# Nanobody variants against a Sphingomonas CopC domain protein

The target is a CopC domain-containing protein from Sphingomonas, possibly a single domain of it: MRRLILSSAAAMLIAAPAFAHPDLVSSTPAADATVAPTNRVEITFSDKLTAQSVGATLEMVDMPGMRMAAPMKMKAATSVSTDGMTLIATTSKPLPKGTYKLTYHVASADTHGVDGDLAFTVQ

The starting nanobody is: DVQLQASGGGSVQAGGSLRLSCVASQNISDFGVVGWYRQVPGSQRERVALIVLESIDYAGSVEGRFTISRDNAKNSIYLQMNNLKPEDSAVYYCRAFGKGDYWGQGTQVTVSS

The two are predicted to dock like this:
Amino acid sequence: MRRLILSSAAAMLIAAPAFAHPDLVSSTPAADATVAPTNRVEITFSDKLTAQSVGATLEMVDMPGMRMAAPMKMKAATSVSTDGMTLIATTSKPLPKGTYKLTYHVASADTHGVDGDLAFTVQ
Amino acid sequence: DVQLQASGGGSVQAGGSLRLSCVASQNISDFGVVGWYRQVPGSQRERVALIVLESIDYAGSVEGRFTISRDNAKNSIYLQMNNLKPEDSAVYYCRAFGKGDYWGQGTQVTVSS
Repeated sequence: MRRLILSSAAAMLIAAPAFAHPDLVSSTPAADATVAPTNRVEITFSDKLTAQSVGATLEMVDMPGMRMAAPMKMKAATSVSTDGMTLIATTSKPLPKGTYKLTYHVASADTHGVDGDLAFTVQ
Repeated sequence: DVQLQASGGGSVQAGGSLRLSCVASQNISDFGVVGWYRQVPGSQRERVALIVLESIDYAGSVEGRFTISRDNAKNSIYLQMNNLKPEDSAVYYCRAFGKGDYWGQGTQVTVSS
């Protein structure tokens, strides 16, 4: 006639420090913005990027006067800014009027990659 | 203004080939989008092939059979159509889009089985 009170030691789940992964801080064009023709898309992140671990695909999703059946991949060069904070995608000429989506993968030295996307309109 | 003159249509049997040409009245290198569309009577005009800057796009139904090209020196846009099928029968229109939006008058392609 004695119940042992088992104190459940709640195992503290010590959250491993969430290593900072690069978060989107800003972009040009801004997300969902309408802009004049440009040949350059920039995304600035919260952490320095590893240049070897970045990539982006720029797609035209729609254009005036005719629906596109599927997005069209645009030829664009990708690079990282000299301060390491900005992913840069460039085309050889200003983008035509249309709606665009940049899909990207970035990583910092401390983390696995982060995927995201950015949409904008050229008018 | 830019005028586009489409030509090269005609009648062929299934499996045959045609080459469409579109000549612009002035320099087309300034247009970011050039291409070919087609229309069957009673339907909406549909995309066939586009050149957007240096990227090329084909409708799924023509990929592998049709080839779009441009010759800026001749102010011309071409569509090589191989292994033609009856469902390719339509009026084909060229387009130049950028500073404005210009269409050719169309050229009829008829493919018999």

The site is mostly loops, mixing nonpolar target residues (Met63, Met66, Met72, Met74, Pro96) with lysines (Lys73, Lys75, Lys93, Lys97). The binder meets it mainly through CDR2 and CDR3, helped by Val33 in CDR1 and Tyr37 in the framework. Numbering is sequential along each chain rather than by an antibody scheme, and mutations always refer to the binder. All structures and binding effects here are inferred by computation, not observed in experiments.

## 1. S29N and V52I

Binder Ser29, in CDR1, grazes target Lys93, while Val52 in CDR2 rests against the target's Met72 and Met74. The variant underperforms the starting design in silico, and no reliable pose emerges. Isoleucine's extra methyl may crowd the methionines, though either mutation could be responsible.

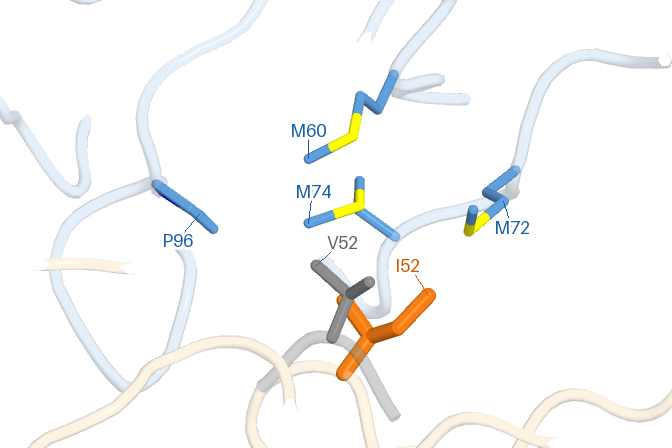
V52I near target Met60, Met72, Met74 and Pro96, with the old side chain gray, the new one orange and target residues blue. Dashes in these pictures mark polar contacts in a single prediction; the discussion ignores those that don't recur across predictions.

## 2. G32A and L53G

In CDR1, binder Gly32 brushes target Pro96; in CDR2, Leu53 lies against the target's Met74, Lys93 and Pro96. Predicted binding is far weaker, and the binder's placement is uncertain. Glycine at 53 gives up a nonpolar side chain, and alanine may fit poorly at 32.

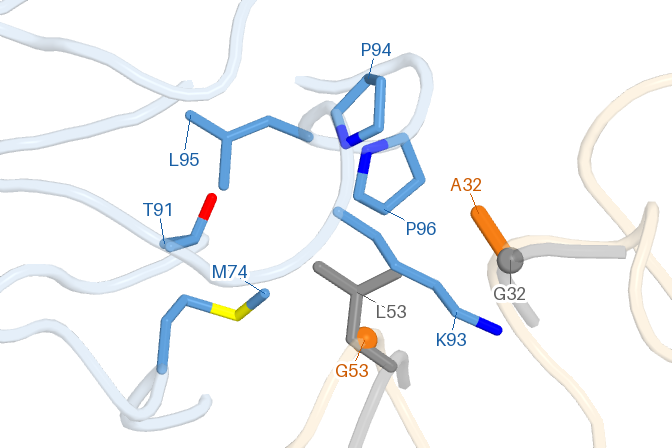
L53G and G32A near target Met74, Lys93 and Pro96.

## 3. S29G and R95Y

Alongside the change at binder Ser29, which skims target Lys93, this variant replaces CDR3's Arg95, a hydrogen-bond donor to the backbone of target Pro64. It ranks worse. Tyrosine may not reproduce arginine's flexible reach, but there is no dependable pose to check.

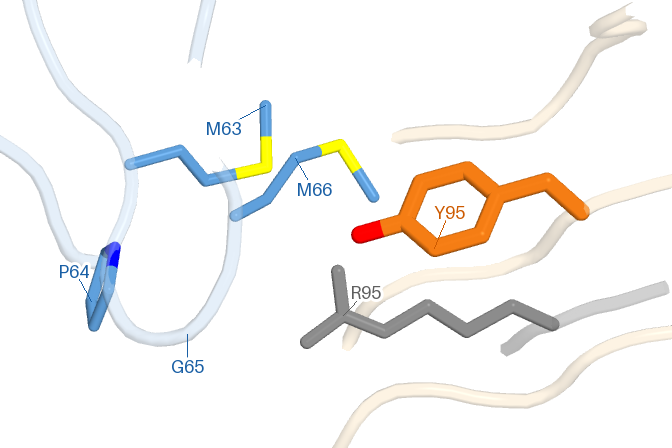
R95Y near target Met63, Pro64 and Met66.

## 4. L53I and E54D

Binder Leu53 contacts target Met74, Lys93 and Pro96. Its neighbor Glu54 leans on target Lys75 and hydrogen-bonds to Ser92. Predicted affinity is higher, and this becomes the working design.

Binder Ile53 keeps leucine's partners and adds target Leu95. Asp54 retains glutamate's contacts and gains a backbone hydrogen bond to target Lys75, although binder Phe97 leaves target Met63. Together, the branched side chain and shorter acid probably seat CDR2 more snugly.

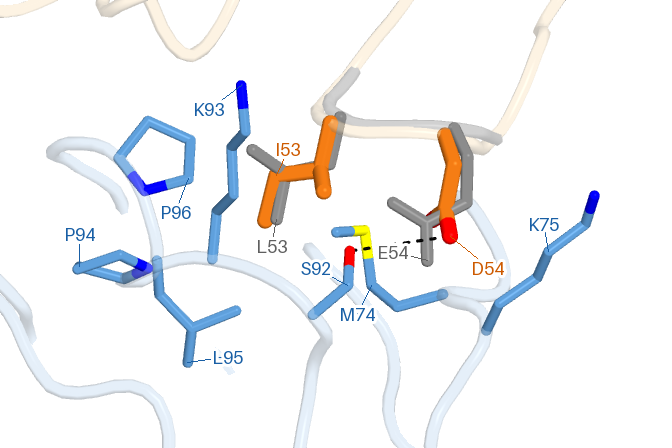
L53I and E54D near target Met74, Lys75, Ser92 and Leu95.

## 5. F97Y and K99R

In CDR3, binder Phe97 sits against target Pro64 and Lys97, while binder Lys99 has no lasting partner. The pair is expected to reduce affinity relative to the working design.

Binder Tyr97 adds packing on target Met63 and a hydrogen bond to the target's Lys97 backbone. Binder Arg99 finds no stable contact, and Val52 loses target Pro96. These changes do not clearly explain the decline.

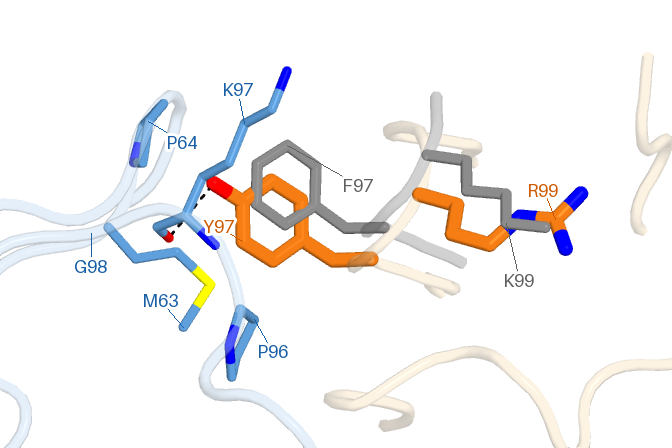
F97Y and K99R near target Met63, Pro64 and Lys97.

## 6. D54S and D57N

Binder Asp54 engages target Lys75 and Ser92, and Asp57, also in CDR2, rests on target Met72. Predicted affinity is much lower, with no trustworthy pose. Removing both negative charges plausibly weakens attraction to this lysine-rich surface.

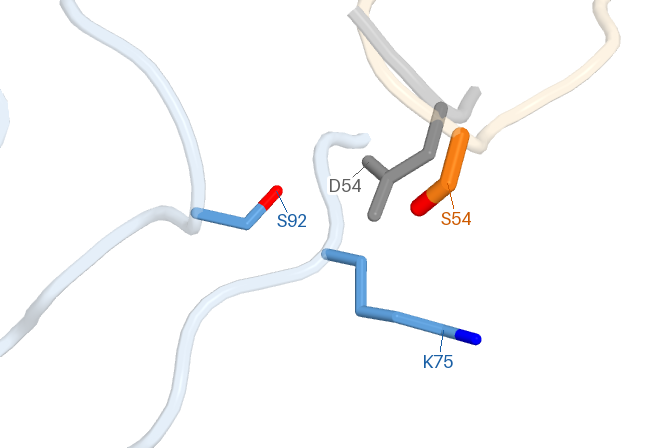
D54S near target Lys75 and Ser92.

## 7. V33Y and S55M

Binder Val33 nestles against target Met63 and Pro96, while Ser55 in CDR2 hydrogen-bonds to the backbone of target Lys75. The variant ranks far worse, and its pose is unresolved. Both replacements are bulkier and may crowd the interface.

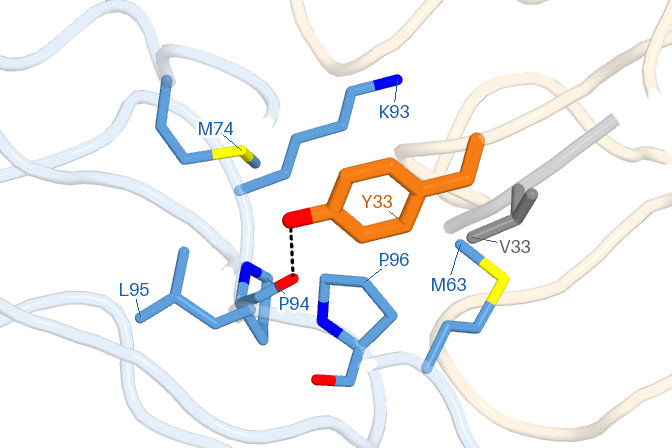
V33Y near target Met63, Met74 and Pro96.

## 8. V33F and S55D

The same binder residues change: Val33, beside target Met63 and Pro96, and Ser55, bonded to target Lys75. In silico, the variant underperforms by a wide margin and yields no credible pose. Aromatic bulk at 33 is common to this variant and the previous one, making it a suspect.

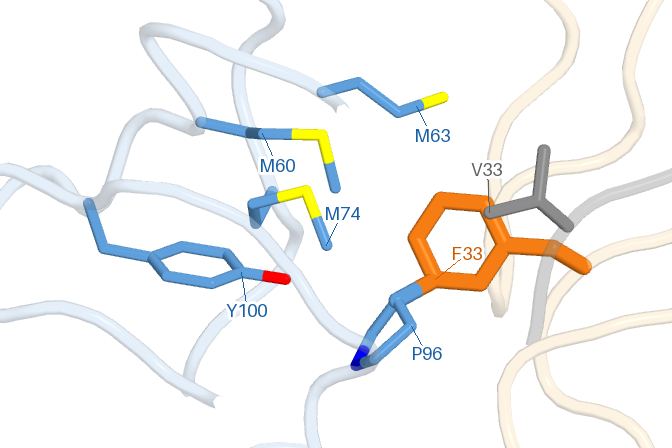
V33F near target Met60, Met63 and Pro96.

## 9. S55D and F97Y

Binder Ser55 bonds to the target's Lys75 backbone, and binder Phe97 contacts target Pro64 and Lys97. Predicted binding is far stronger, so both mutations enter the working design.

The pose shifts. Binder Asp55 lies against target Lys75, and Asp54 forms a salt bridge with target Lys93. Binder Tyr97 packs against the target's Met63, Pro96 and Lys97, hydrogen-bonding to that lysine's backbone. Binder Val33 trades target Met63 and Pro96 for Met72, Val52 loses target Pro96, and framework Arg70 comes near the like-charged target Lys93.

Added negative charge and an aromatic ring able to hydrogen-bond seem to suit this pose. Each mutation ranked worse with another partner, so the benefit may depend on the combination.

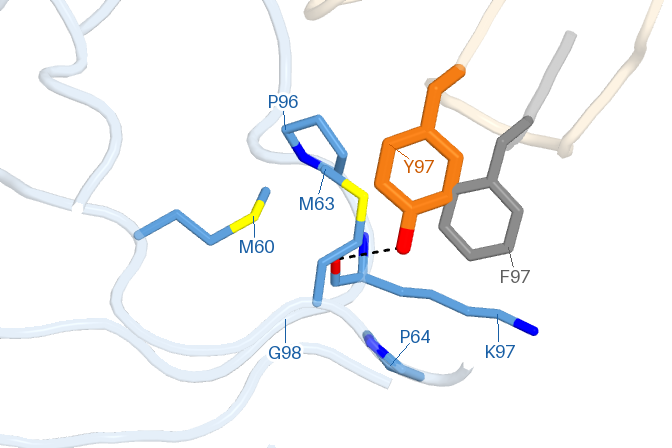
F97Y near target Met63, Pro96 and Lys97.

## 10. K99R and G100N

Neither Lys99 nor Gly100 in the binder's CDR3 has a persistent target contact. The variant outperforms the working design in silico and replaces it.

Binder Arg99 now rests on target Pro37 and hydrogen-bonds to the Gln123 backbone, while binder Asn100 has no steady partner. Binder Ile53 gains target Thr91, Asp55 forms a salt bridge with target Lys75, and binder Gly98 pairs backbone to backbone with target Lys97. The binder's Val33 packing and Asp54 salt bridge lapse. Arginine made no such contacts in variant 5, so the shifted pose or Asn100 may help position it.

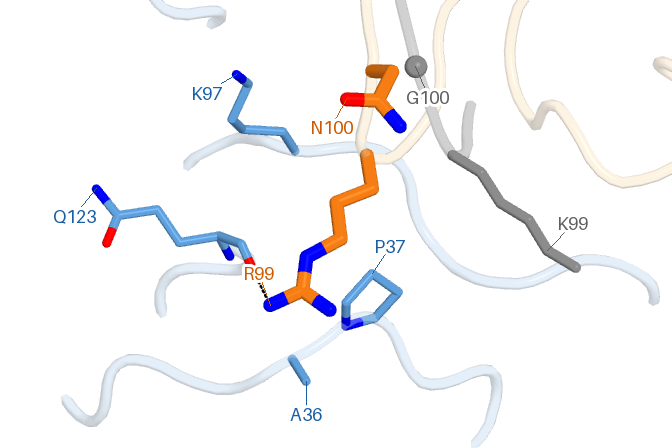
K99R and G100N near target Pro37, Lys97 and Gln123.

## 11. R95L and Y97L

Binder Arg95 now only grazes target Met63 and Met66, whereas Tyr97 engages the target's Met63, Pro96 and Lys97. The mutations are expected to reduce affinity sharply.

Binder Leu95 has no stable contact. Leu97 keeps target Met63 and Pro96 but loses Lys97, and binder Arg99 loses its bond to target Gln123. New packing elsewhere apparently cannot replace these polar anchors.

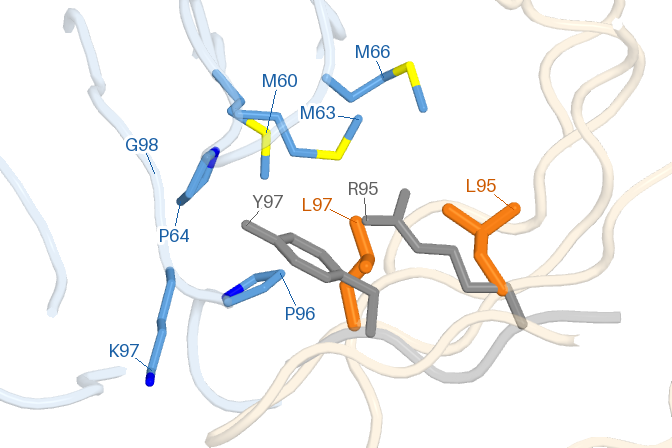
Y97L and R95L near target Met63, Met66, Pro96 and Lys97.

## 12. G32S and R99K

Binder Gly32 lightly touches target Lys93, Pro94 and Pro96, while Arg99 reaches the target's Pro37 and Gln123. Predicted affinity is far lower.

Binder Ser32 hydrogen-bonds to the target's Pro94 backbone and packs on Pro96. However, binder Lys99 merely brushes target Lys97, and the Asp55 salt bridge to target Lys75 disappears. Positive charge alone may be insufficient at 99, where arginine offers a broader hydrogen-bonding group.

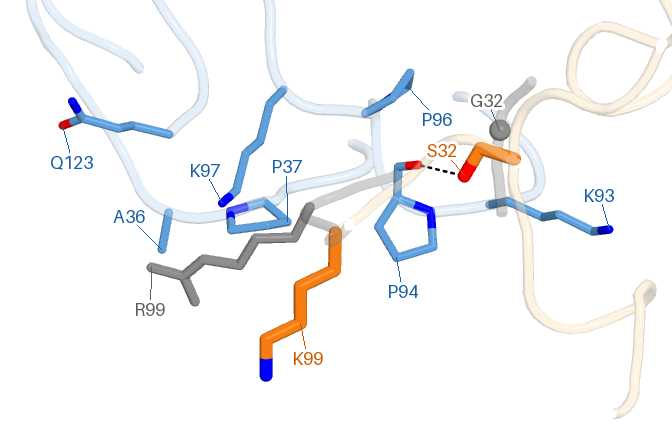
R99K and G32S near target Pro37, Pro94, Pro96 and Gln123.

## 13. I53L and Y97R

Binder Ile53 sits against target Met74 and Thr91, and Tyr97 spans the target's Met63, Pro96 and Lys97. The variant ranks much worse and has no convincing pose. Leucine was tolerated in the starting design, so repulsion between binder Arg97 and target Lys97 is a plausible, unisolated cause.

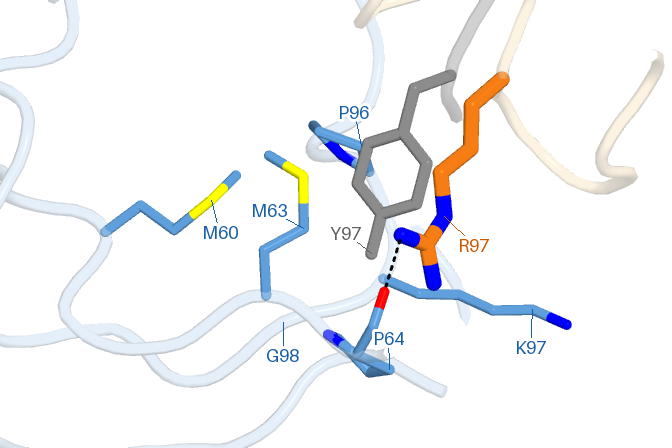
Y97R near target Met63, Pro96 and Lys97.

## 14. V33G and L50I

Binder Val33 skims target Met72 and Pro96, and Leu50 in CDR2 just reaches target Met72. Predicted binding is much weaker.

Binder Gly33 has no lasting contact, while Ile50 packs on target Met72. Despite added packing by binder Arg45 and Val52, Ile53 loses target Thr91 and Tyr97 loses its hydrogen bond. Valine may help support the surrounding loops.

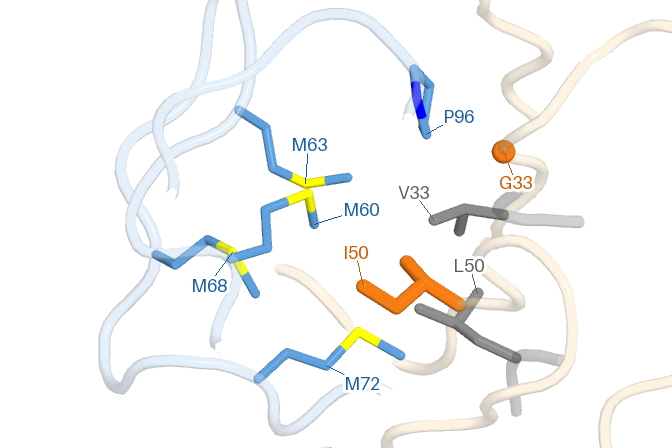
L50I and V33G near target Met72 and Pro96.

## 15. F31E and Y97E

Binder Phe31, in CDR1, makes glancing contact with target Lys93; Tyr97 lies on the target's Met63, Pro96 and Lys97. The variant strongly underperforms in silico, with no well-defined pose. Nearby lysines probably cannot compensate for replacing both aromatic rings with acids.

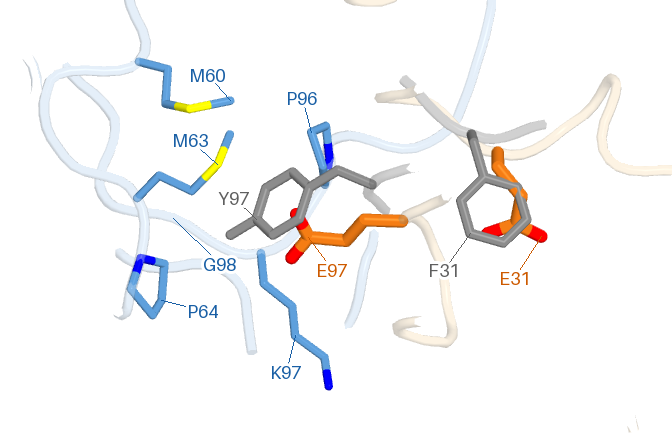
Y97E and F31E near target Met63, Pro96 and Lys97.

## 16. F31D and G98D

Binder Phe31 grazes target Lys93, and binder Gly98 shares a backbone hydrogen bond with target Lys97. A large drop in affinity is predicted.

The pose moves, leaving both aspartates in only marginal contact. The bond at 98 is gone, as are binder Ser29's backbone bond to target Lys93 and Ile53's packing on target Thr91. Glycine may permit a backbone shape that aspartate resists, and Phe31 may support CDR1.

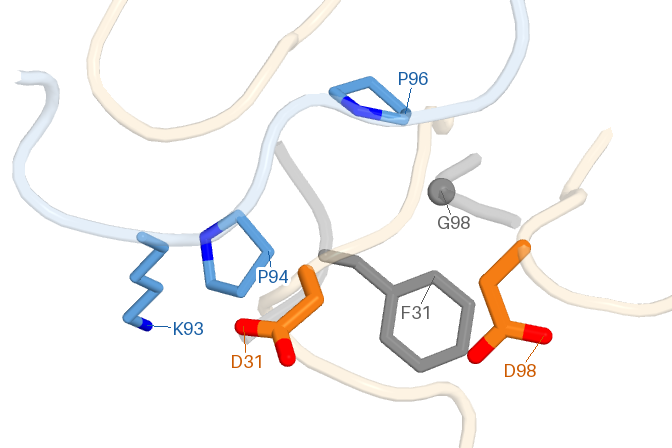
F31D and G98D near target Lys93, Pro94 and Pro96.

## 17. G32K and I53R

Binder Gly32 borders target Lys93, Pro94 and Pro96, while Ile53 contacts the target's Met74 and Thr91. This pair ranks far worse, and no reliable placement is found. Long, positive side chains likely suit neither the nonpolar packing nor the neighboring target lysines.

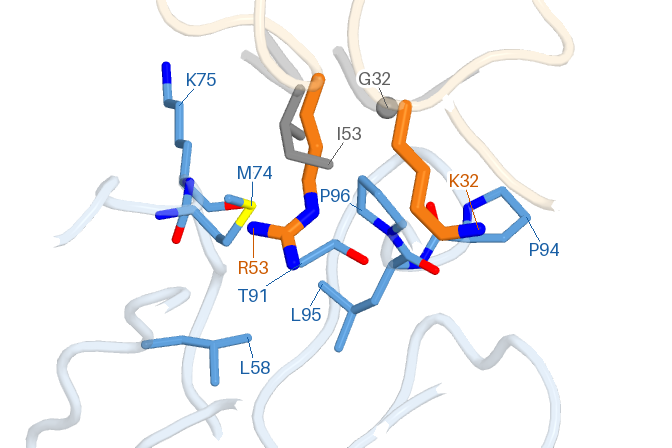
I53R and G32K, laid onto the earlier design's pose, near target Met74, Lys75, Thr91 and Pro96.

## 18. V33D and R95Y

Both binder residues touch the target lightly: Val33 at Met72 and Pro96, Arg95 at Met63 and Met66. Predicted affinity is much lower and the pose uncertain. Aspartate may be costly in these nonpolar surroundings, though R95Y also appeared in a variant that ranked worse.

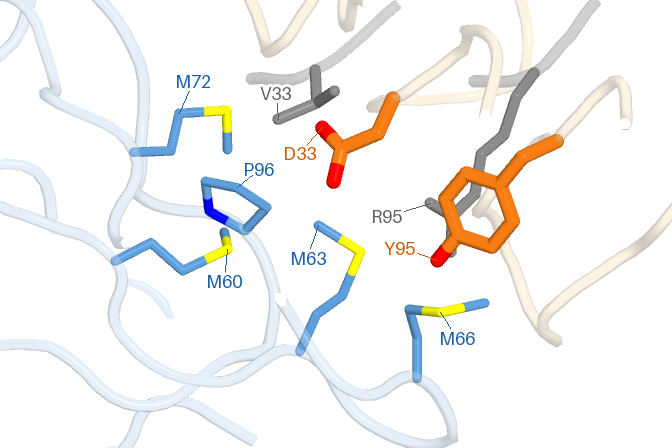
V33D and R95Y near target Met63, Met66, Met72 and Pro96.

## 19. S29L and R95W

Binder Ser29 makes a backbone hydrogen bond with target Lys93, and Arg95 brushes the target's Met63 and Met66. Predicted binding is far weaker.

Binder Trp95 packs against both methionines, but Leu29 loses the hydrogen bond and Ile53 leaves target Thr91. The extra bulk may disturb the fit more than its packing helps.

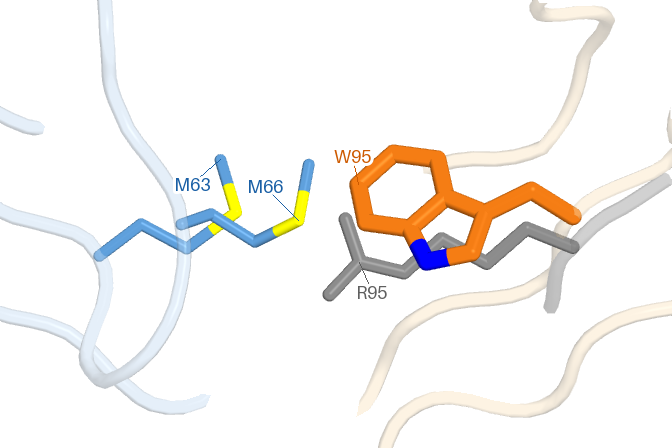
R95W near target Met63 and Met66.

## What the predictions favor

The best design is variant 10, which carries L53I, E54D, S55D, F97Y, K99R and G100N. It ranks far better than the start, with a confidently predicted interface: DVQLQASGGGSVQAGGSLRLSCVASQNISDFGVVGWYRQVPGSQRERVALIVIDDIDYAGSVEGRFTISRDNAKNSIYLQMNNLKPEDSAVYYCRAYGRNDYWGQGTQVTVSS

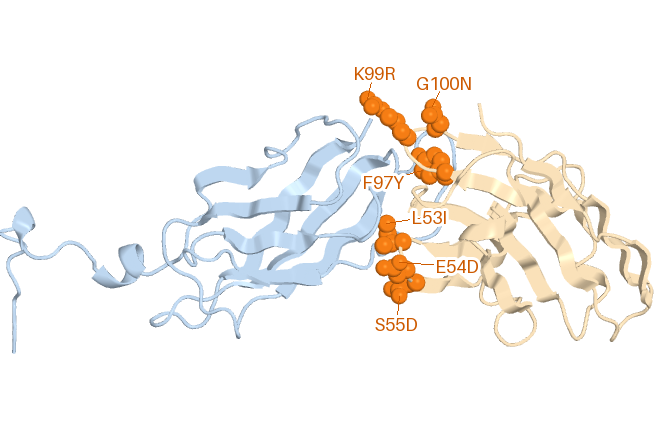
The final complex, with the target pale blue, the binder pale orange and side chains that differ from the start as orange spheres.

In the binder's CDR2, the predictions favor branched nonpolar residues followed by short acids. Val52 and Ile53 cover target Met72, Met74 and Thr91; Asp54 hydrogen-bonds to target Ser92, and Asp55 pairs with target Lys75.

In CDR3, they favor an aromatic hydrogen-bond donor at 97 against target Met63, Pro96 and Lys97, glycine at 98 for backbone pairing, and arginine at 99 to reach target Pro37 and Gln123. Binder Ser29 adds a backbone bond to target Lys93, while framework Tyr37 and Trp103 rest on target Met66.

The predictions disfavor removing CDR2's acids, putting charge at binder positions 53 or 97, or enlarging Gly32. Variants replacing binder Phe31, Val33 or Arg95 also rank worse, despite those residues' slight final contact. Because every variant pairs mutations, these preferences remain inferences about combinations.